Engineer: One asparagine, on a strand of a DUF4847 domain-containing protein from Bacteroides, meets both CDR1 and CDR2 of our nanobody. That protein is the target: MTGKMNIKTIGSLLLTFVMLFTFSACNDEDDVLEIFNGKTWKLTRLTTEGSKRQFYEGLWGSEKEEETSRDRLKQDGNFVLDFNLANVNGETTGTAEAHGFQASINNARVVVDGNKRTISITGKVSGSEKDQLGRAFINGLPNVFKYEGDSNSLTLYFKDGNTTKVMGFAAQ

The starting binder is: QVQLVESGGALVQPGGSLRLSCAASGFTVSSYIMRWYRQAPGKEREWVAGMSSGEGTISYEDSVKGRFTISRDDARNTVYLQMNSLKPEDTAVYYCNVFLGRAYWGQGTQVTVSS

Predicted starting complex, target first:
């Protein structure tokens, strides 16, 4: 016989439903600091969204330029990103430092929304970058708008004209 | 040449306080993110606190928030970690860290909290 449910059964279902929603809402702020703080992020890829390539077509004008960038990428301290964020009054904000090869962004302002997984980085480029991968990295960072990641890997999505590109990072 | 030298580690009783110092040379502490890390026996090194350049963000790992305070004396080019309400779980070697092109670490200073 359909439609007969006692009051205890209805109450139990409602409690379970509320608890599930509550658990989903509680973890996003802690996840943000765990992802971003306390490590240096090393660039591992810079490509078009959805691409399986490590680096997008046309990033370099020659094989020689690509080889040079790849050698520089292997060196400690090149193509790295550091965050120092805090949760204050329900907001996740702080600063970032980034180094390409010759250029950097220092003391950039960062705002993160852990629920929407959005990020903004506001800062000025210091120095002049002649490395092609360095330009792509340093000039892309102020255009980031979304992230995905965990404590060991980070992906930043950024606008490059009408195209969405991604930067992938590994924790050091 | 960049150098970081930690000091102030000691044996203290639970509930006690210590202030660690990180004397820096070769760079200006106010221009970079300065951090404290710690490493307990048999464990991986973990981040404890961070302080952004200028008048920027101060951040703490959850287990030390409210008990530890990171600060900076620009005239002495020195970073501090004030540790209050110390617990046995705070026993570790404490390291100062800066990133400027690469990670630099001090030699560490031992803090032991034991009754």
């Amino acid at each position: 016989m359909t439609g007969k449910m006692n009051i205890k059964t209805i109450g139990s279902l409602l409690l379970t439903f509320v608890m599930l929603f509550t658990f989903s809402a509680c973890n996003d702020e802690d996840d943000v600091l765990e992802i971003f703080n306390g490590k240096t992020w090393k660039l591992t890829r810079l490509t078009t969204e959805g691409s399986k390539r490590q680096f997008y077509e046309g990033l370099w004008g020659s094989e020689k330029e690509e080889e040079t960038s790849r050698d520089r990428l292997k060196q400690d301290g090149n193509f790295v990103l550091d965050f120092n964020l805090a949760n204050v009054n329900g907001e996740t904000t702080g600063t970032a430092e980034a180094h390409g090869f010759q250029a950097s962004i220092n003391n950039a302002r960062v705002v993160v929304d852990g629920n929407k997984r959005t990020i903004s980085i506001t800062g000025k480029v210091s120095g002049s970058e002649k490395d092609q991968l360095g330009r792509a990295f340093i000039n892309g960072l102020p255009n980031v708008f979304k992230y995905e990641g965990d404590s060991n890997s980070l992906t930043l999505y950024f606008k490059d004209g009408n195209t969405t590109k991604v930067m992938g990072f590994a924790a050091q | 040449q960049v150098q970081l030298v930690e000091s102030g580690g000691a044996l203290v009783q639970p509930g006690g306080s210590l202030r660690l110092s990180c004397a820096a040379s070769g760079f200006t502490v106010s221009s970079y993110i300065m951090r404290w890390y710690r490493q307990a026996p048999g464990k991986e090194r973990e981040w404890v606190a961070g302080m952004s350049s200028g008048e920027g963000t101060i951040s703490y790992e959850d287990s030390v928030k409210g008990r530890f305070t990171i600060s900076r004396d620009d005239a002495r080019n020195t970073v501090y970690l004030q540790m209050n309400s110390l617990k046995p779980e705070d026993t570790a070697v404490y390291y100062c860290n800066v990133f400027l092109g690469r990670a630099y670490w001090g030699q560490g200073t031992q803090v032991t909290v034991s009754s």

Analyst: That is target N84, numbering each chain sequentially rather than by an antibody scheme. All structures and binding changes here are computed predictions, not observations.

Engineer: The first step is I58→R/F99→Y. Binder I58 in CDR2 grazes target N84 and A86, while F99 in CDR3 rests against target T40, V80, D82 and H99. Is this variant a poorer binder than the start?

Analyst: No, it is predicted to be better, and becomes the baseline. R58 remains peripheral. Y99 keeps T40 and V80, leaves D82 and H99, and hydrogen-bonds to the target's G77 backbone. Binder S59 gains contact with A86, while binder T57 loses target L85. The new hydrogen bond may help, but neither mutation is isolated.

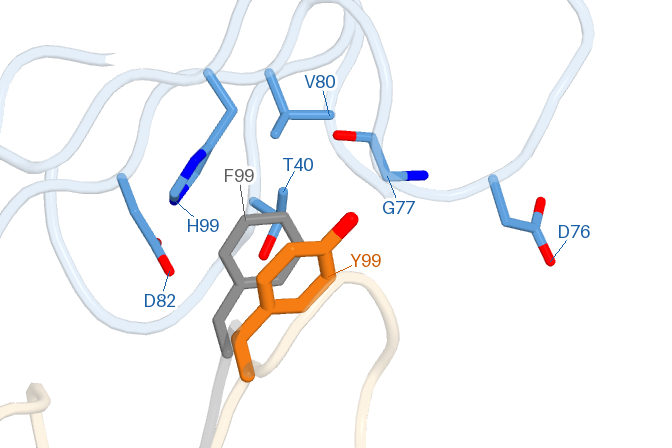
F99→Y near target T40, G77 and V80, with the old side chain gray, the new orange and target residues blue. Throughout, dashed lines are the polar contacts of just the one model drawn; some don't hold up in repeat predictions, and the text doesn't count them.

Engineer: Binder S59 hydrogen-bonds to target N84 and touches A86, and Y99 has the contacts just described. Does S59→N/Y99→Q make a better binder?

Analyst: No, a far worse one is predicted, with no reliable placement on the target. Losing the aromatic ring could cost packing, or the longer asparagine could disturb the bond to N84.

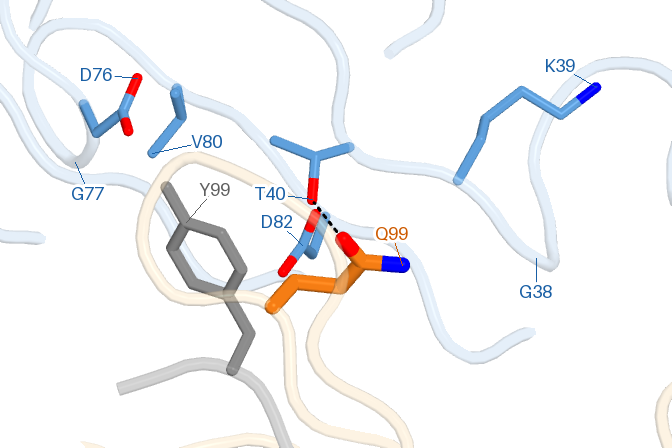
Y99→Q beside target T40, G77 and V80.

Engineer: In CDR2, G50 skims target N84, while T57 bonds to it through its backbone and lies against target A86 and G94. Can you help me understand how G50→S/T57→S affects recognition?

Analyst: Predicted recognition suffers greatly, and the binding geometry becomes uncertain. Serine may crowd the space at 50, or threonine's methyl group may be missed at 57.

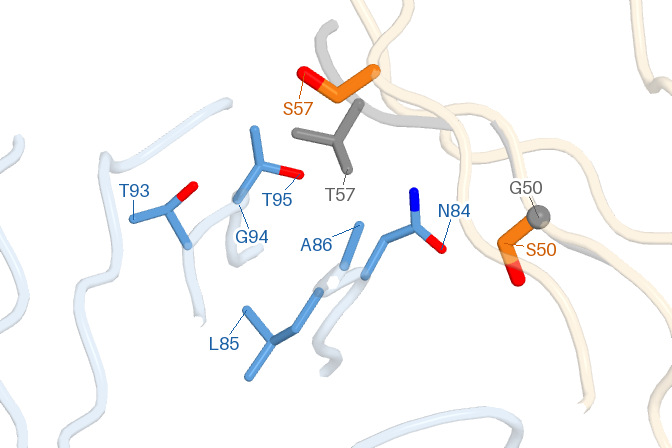
G50→S/T57→S overlaid on the earlier pose, near target N84, A86 and G94.

Engineer: G50→Y/S53→N changes that glycine and binder S53, which hydrogen-bonds to target N107. Is this a poorer binder than the baseline?

Analyst: Yes, far poorer in the prediction, which leaves no trustworthy contacts to inspect. A ring may not fit where glycine sits, though the bond to N107 could also be disrupted.

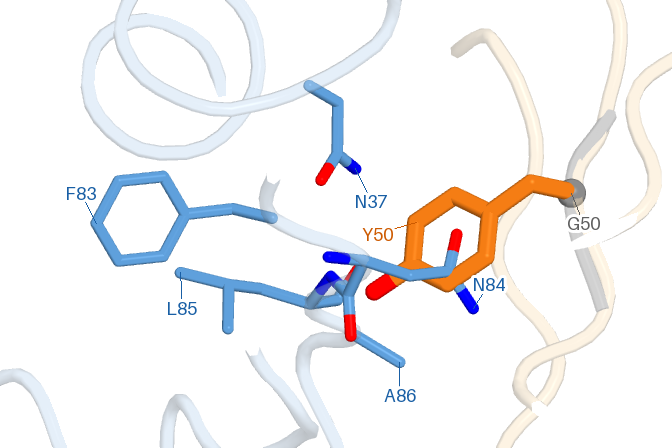
G50→Y overlaid on the earlier pose, near target F83, N84 and L85.

Engineer: Binder I33 in CDR1 nestles against target N84 and E97. Does I33→F improve binding?

Analyst: No, modelled binding is far worse, without a settled arrangement. Both side chains are hydrophobic, so shape is the likely problem: a broad, rigid ring may not fit against these strands.

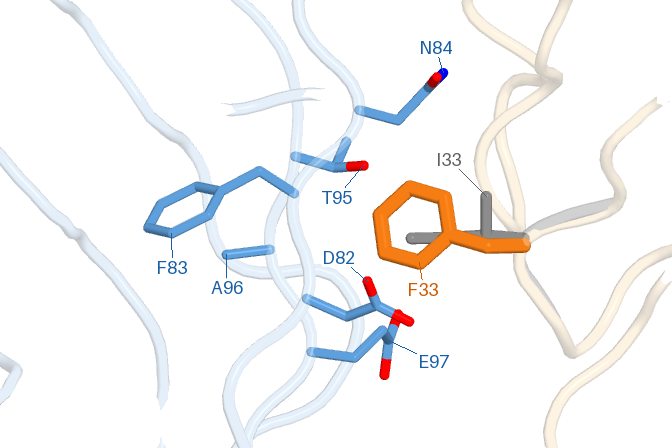
I33→F overlaid on the earlier pose, near target D82, N84 and E97.

Engineer: Binder Y32 has no lasting target contact, and Y99 meets target T40, V80 and G77. What does Y32→K/Y99→F do to recognition?

Analyst: Recognition is predicted to improve, and both mutations enter the baseline. K32 forms a salt bridge with target E97, and the backbone of binder I33 gains a hydrogen bond to the same glutamate. F99 lacks the hydroxyl's bond but lies against T40, G77 and V80. Pairing a positive charge with E97 plausibly explains the gain, although the two changes arrive together.

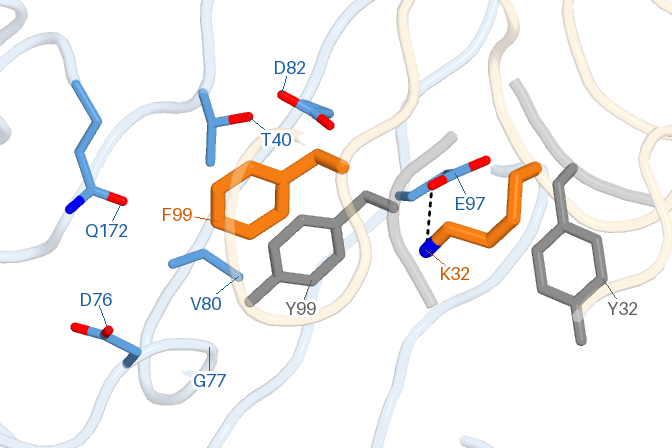
Y32→K/Y99→F with target E97, T40, G77 and V80.

Engineer: Binder I33 now contacts target D82, F83, N84 and E97. Is the I33→Y variant a poorer binder?

Analyst: Yes, it is expected to be far poorer, and cannot be placed reliably. Tyrosine fares like phenylalanine, suggesting that this space is too tight for an aromatic ring.

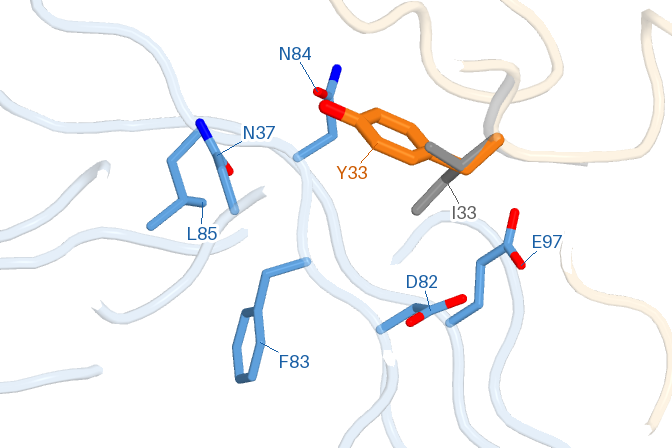
I33→Y overlaid on the earlier pose, near target D82, F83, N84 and E97.

Engineer: Binder G101 in CDR3 shares a backbone-to-backbone hydrogen bond with target G77, and binder G50 still brushes N84. Does G50→P/G101→E make a better binder?

Analyst: No, the prediction is far worse, with no clear binding mode. Proline may distort the binder's strand, or glutamate may be repelled by nearby target D76. The two effects cannot be separated.

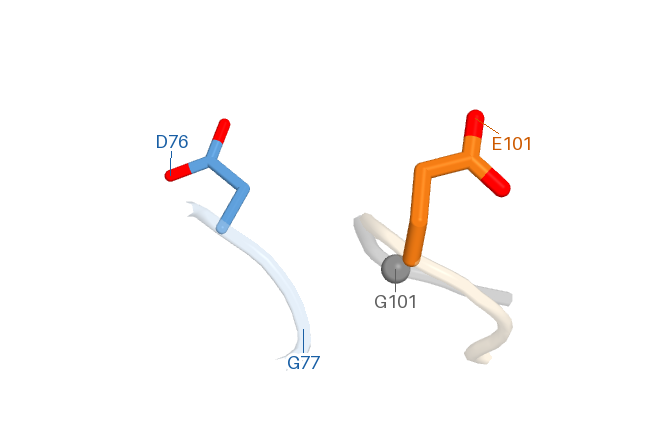
G101→E overlaid on the earlier pose, near target D76 and G77.

Engineer: How does G101→V alone, at that backbone link to target G77, affect recognition?

Analyst: Computed recognition improves, and V101 is carried forward. The backbone bond persists and no new contact appears, so the contacts don't explain the gain. Replacing flexible glycine might steady the loop.

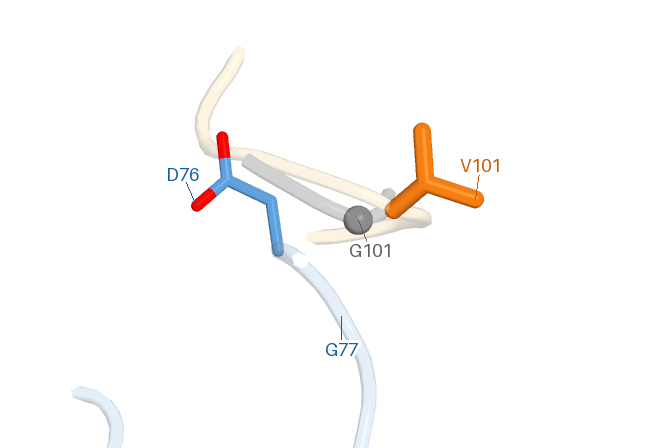
G101→V beside target D76 and G77.

Engineer: G50→Q changes only the glycine lightly touching target N84. Is that variant a poorer binder than the baseline?

Analyst: Yes, far poorer by prediction, and its position on the target is unresolved. A change at 50 is therefore sufficient by itself. Glycine's value may lie in the room it leaves for its neighbours.

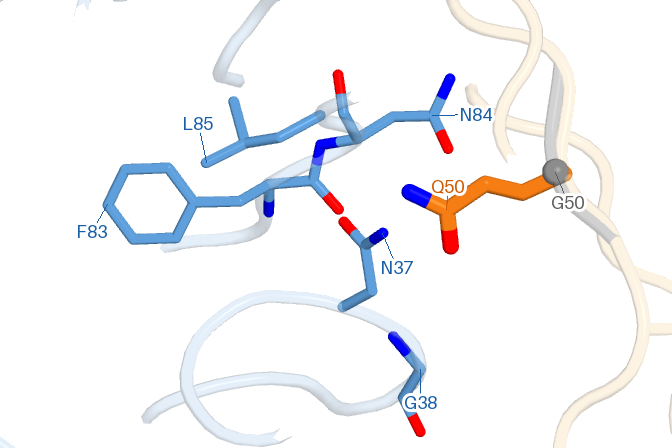
G50→Q overlaid on the earlier pose, near target N37, F83 and N84.

Engineer: Binder K32 pairs with target E97, and binder S53 bonds to target N107. Does K32→S/S53→Y give a better binder?

Analyst: No, a far worse one is expected, and no dependable complex emerges. Serine cannot supply the salt bridge, and tyrosine may be too bulky beside N107. Either could be responsible.

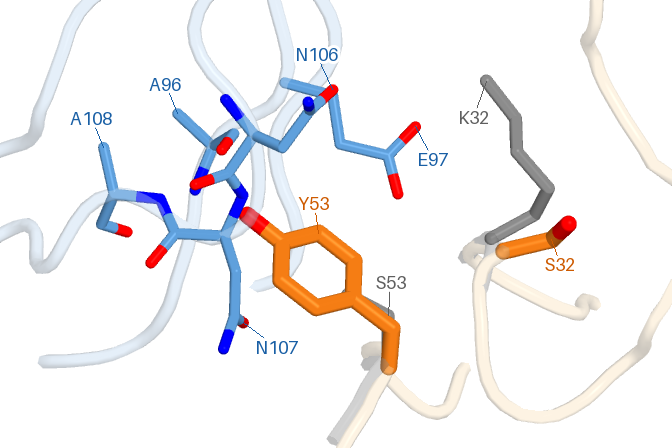
K32→S/S53→Y overlaid on the earlier pose, near target E97 and N107.

Engineer: Binder R35 forms a salt bridge with target D82, bonds to the F83 backbone and touches G38. Binder F99 covers target T40, G77 and V80. Could you explain the effect of R35→H/F99→H on recognition?

Analyst: Modelled recognition suffers, and the binder sits differently. Its H35 hydrogen-bonds to target H99, while its own H99 bonds to target D82 and rests against target D82, E97 and H99. Histidine is shorter than arginine and mostly neutral, so it probably cannot replace the salt bridge. The more polar ring at 99 may also contribute.

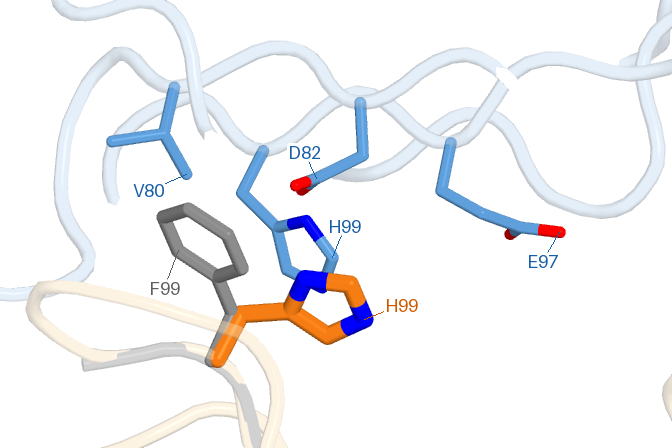
F99→H with the old binder overlaid on the new pose, near target V80, D82, E97 and H99.

Engineer: Is G50→N, again at the glancing contact with target N84, a poorer binder than the baseline?

Analyst: Yes, it is predicted to be far poorer, with no convincing fit. Asparagine is shorter than glutamine yet fares similarly. The position may need glycine's small size or its backbone freedom.

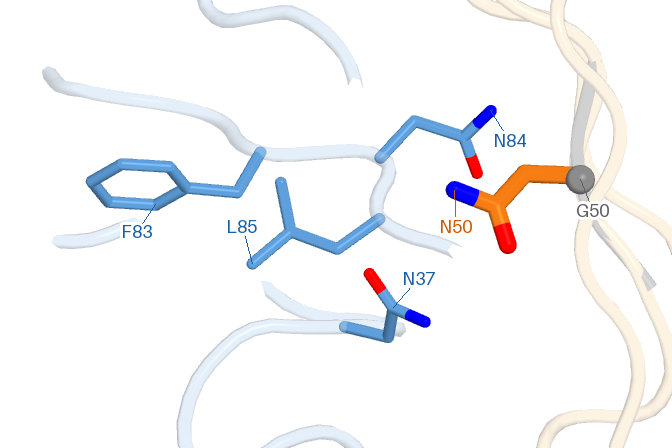
G50→N overlaid on the earlier pose, near target N37, F83 and N84.

Engineer: Binder V101 holds target G77 through its backbone. Does V101→S make a better binder?

Analyst: No, predicted binding is about the same, so valine stays. S101 keeps the backbone bond. A small polar residue doing as well suggests that valine's advantage over glycine concerns loop shape more than hydrophobicity.

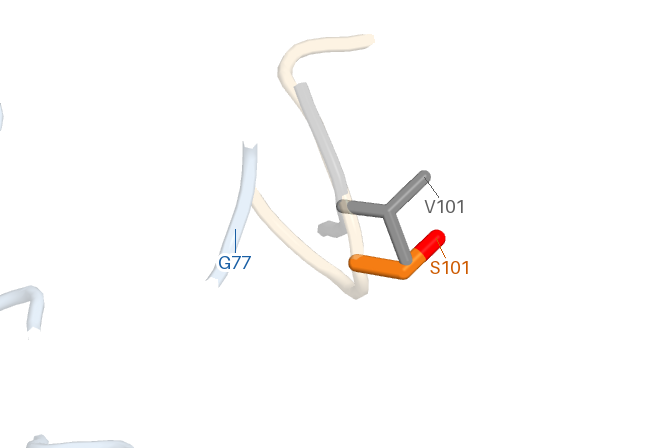
V101→S beside target G77.

Engineer: K32→Q/I33→Y replaces the lysine paired with target E97 and the isoleucine against target D82, F83, N84 and E97. What happens to recognition?

Analyst: It suffers severely in the prediction, leaving the interface undefined. I33→Y does that alone, so the ring is a sufficient explanation, and any cost of losing the charge is hidden.

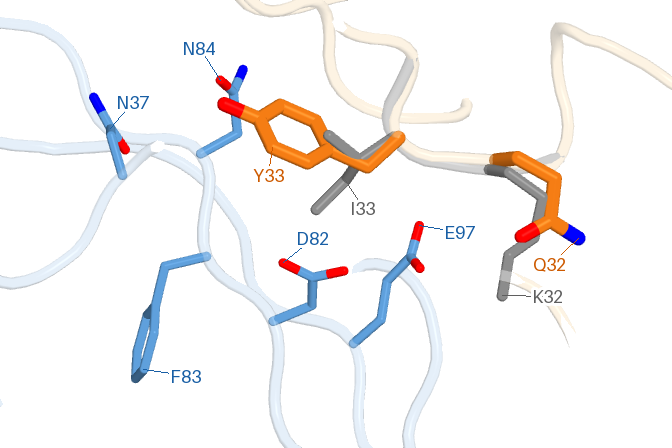
K32→Q/I33→Y overlaid on the earlier pose, near target D82, N84 and E97.

Engineer: K32→Y/V101→K changes that same lysine and the valine bonded to target G77. Is this variant a poorer binder than the baseline?

Analyst: Yes, it is computed to be poorer. Y32 makes no stable contact, and both the salt bridge and binder I33's backbone bond to E97 disappear. K101 keeps the bond to G77. That points to the losses at E97, though lysine at 101 may have its own cost.

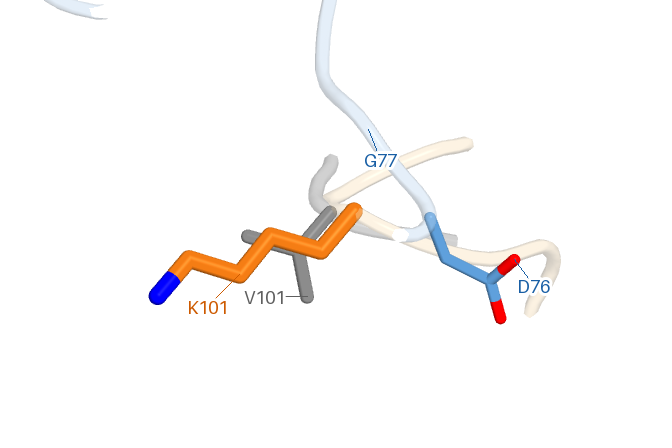
V101→K beside target D76 and G77.

Engineer: Which design comes out best?

Analyst: The one carrying Y32→K/I58→R/G101→V, with phenylalanine restored at 99. It is predicted to bind far better than the start, with a confidently modelled interface: QVQLVESGGALVQPGGSLRLSCAASGFTVSSKIMRWYRQAPGKEREWVAGMSSGEGTRSYEDSVKGRFTISRDDARNTVYLQMNSLKPEDTAVYYCNVFLVRAYWGQGTQVTVSS

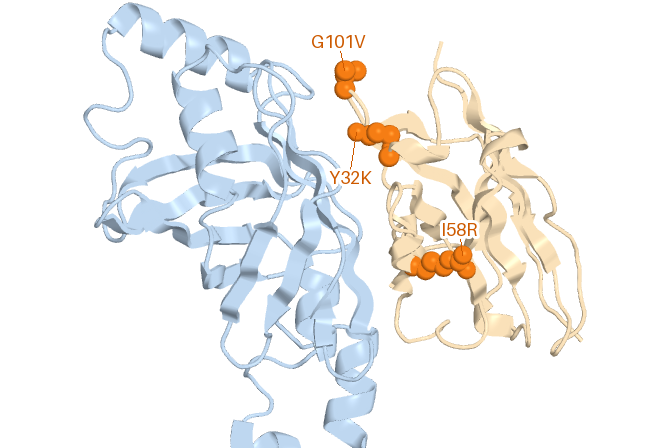
The whole final complex, with the target pale blue, the binder pale orange and side chains that differ from the start as orange spheres.

Engineer: What does this target want from a binder?

Analyst: The predictions favor long, positive side chains facing its acidic strand residues: binder K32 for target E97, and binder R35 for target D82. Between them, they favor isoleucine at 33. In CDR2, they favor glycine at 50, within an arrangement where small, polar S52, T57 and S59 bond to target N84, and S53 to target N107.

In CDR3, they favor phenylalanine or tyrosine at 99, against target T40 and V80, and valine or serine at 101, whose backbone holds target G77. Framework Y37 and W47 cover the target loop around G38 but are never varied, and the contribution of binder R58 is unresolved.

The clearest things to avoid are aromatic rings at 33 and replacing glycine at 50. Giving up either salt bridge, or altering S53, T57 or S59, also looks unfavorable, though that evidence comes only from paired mutations.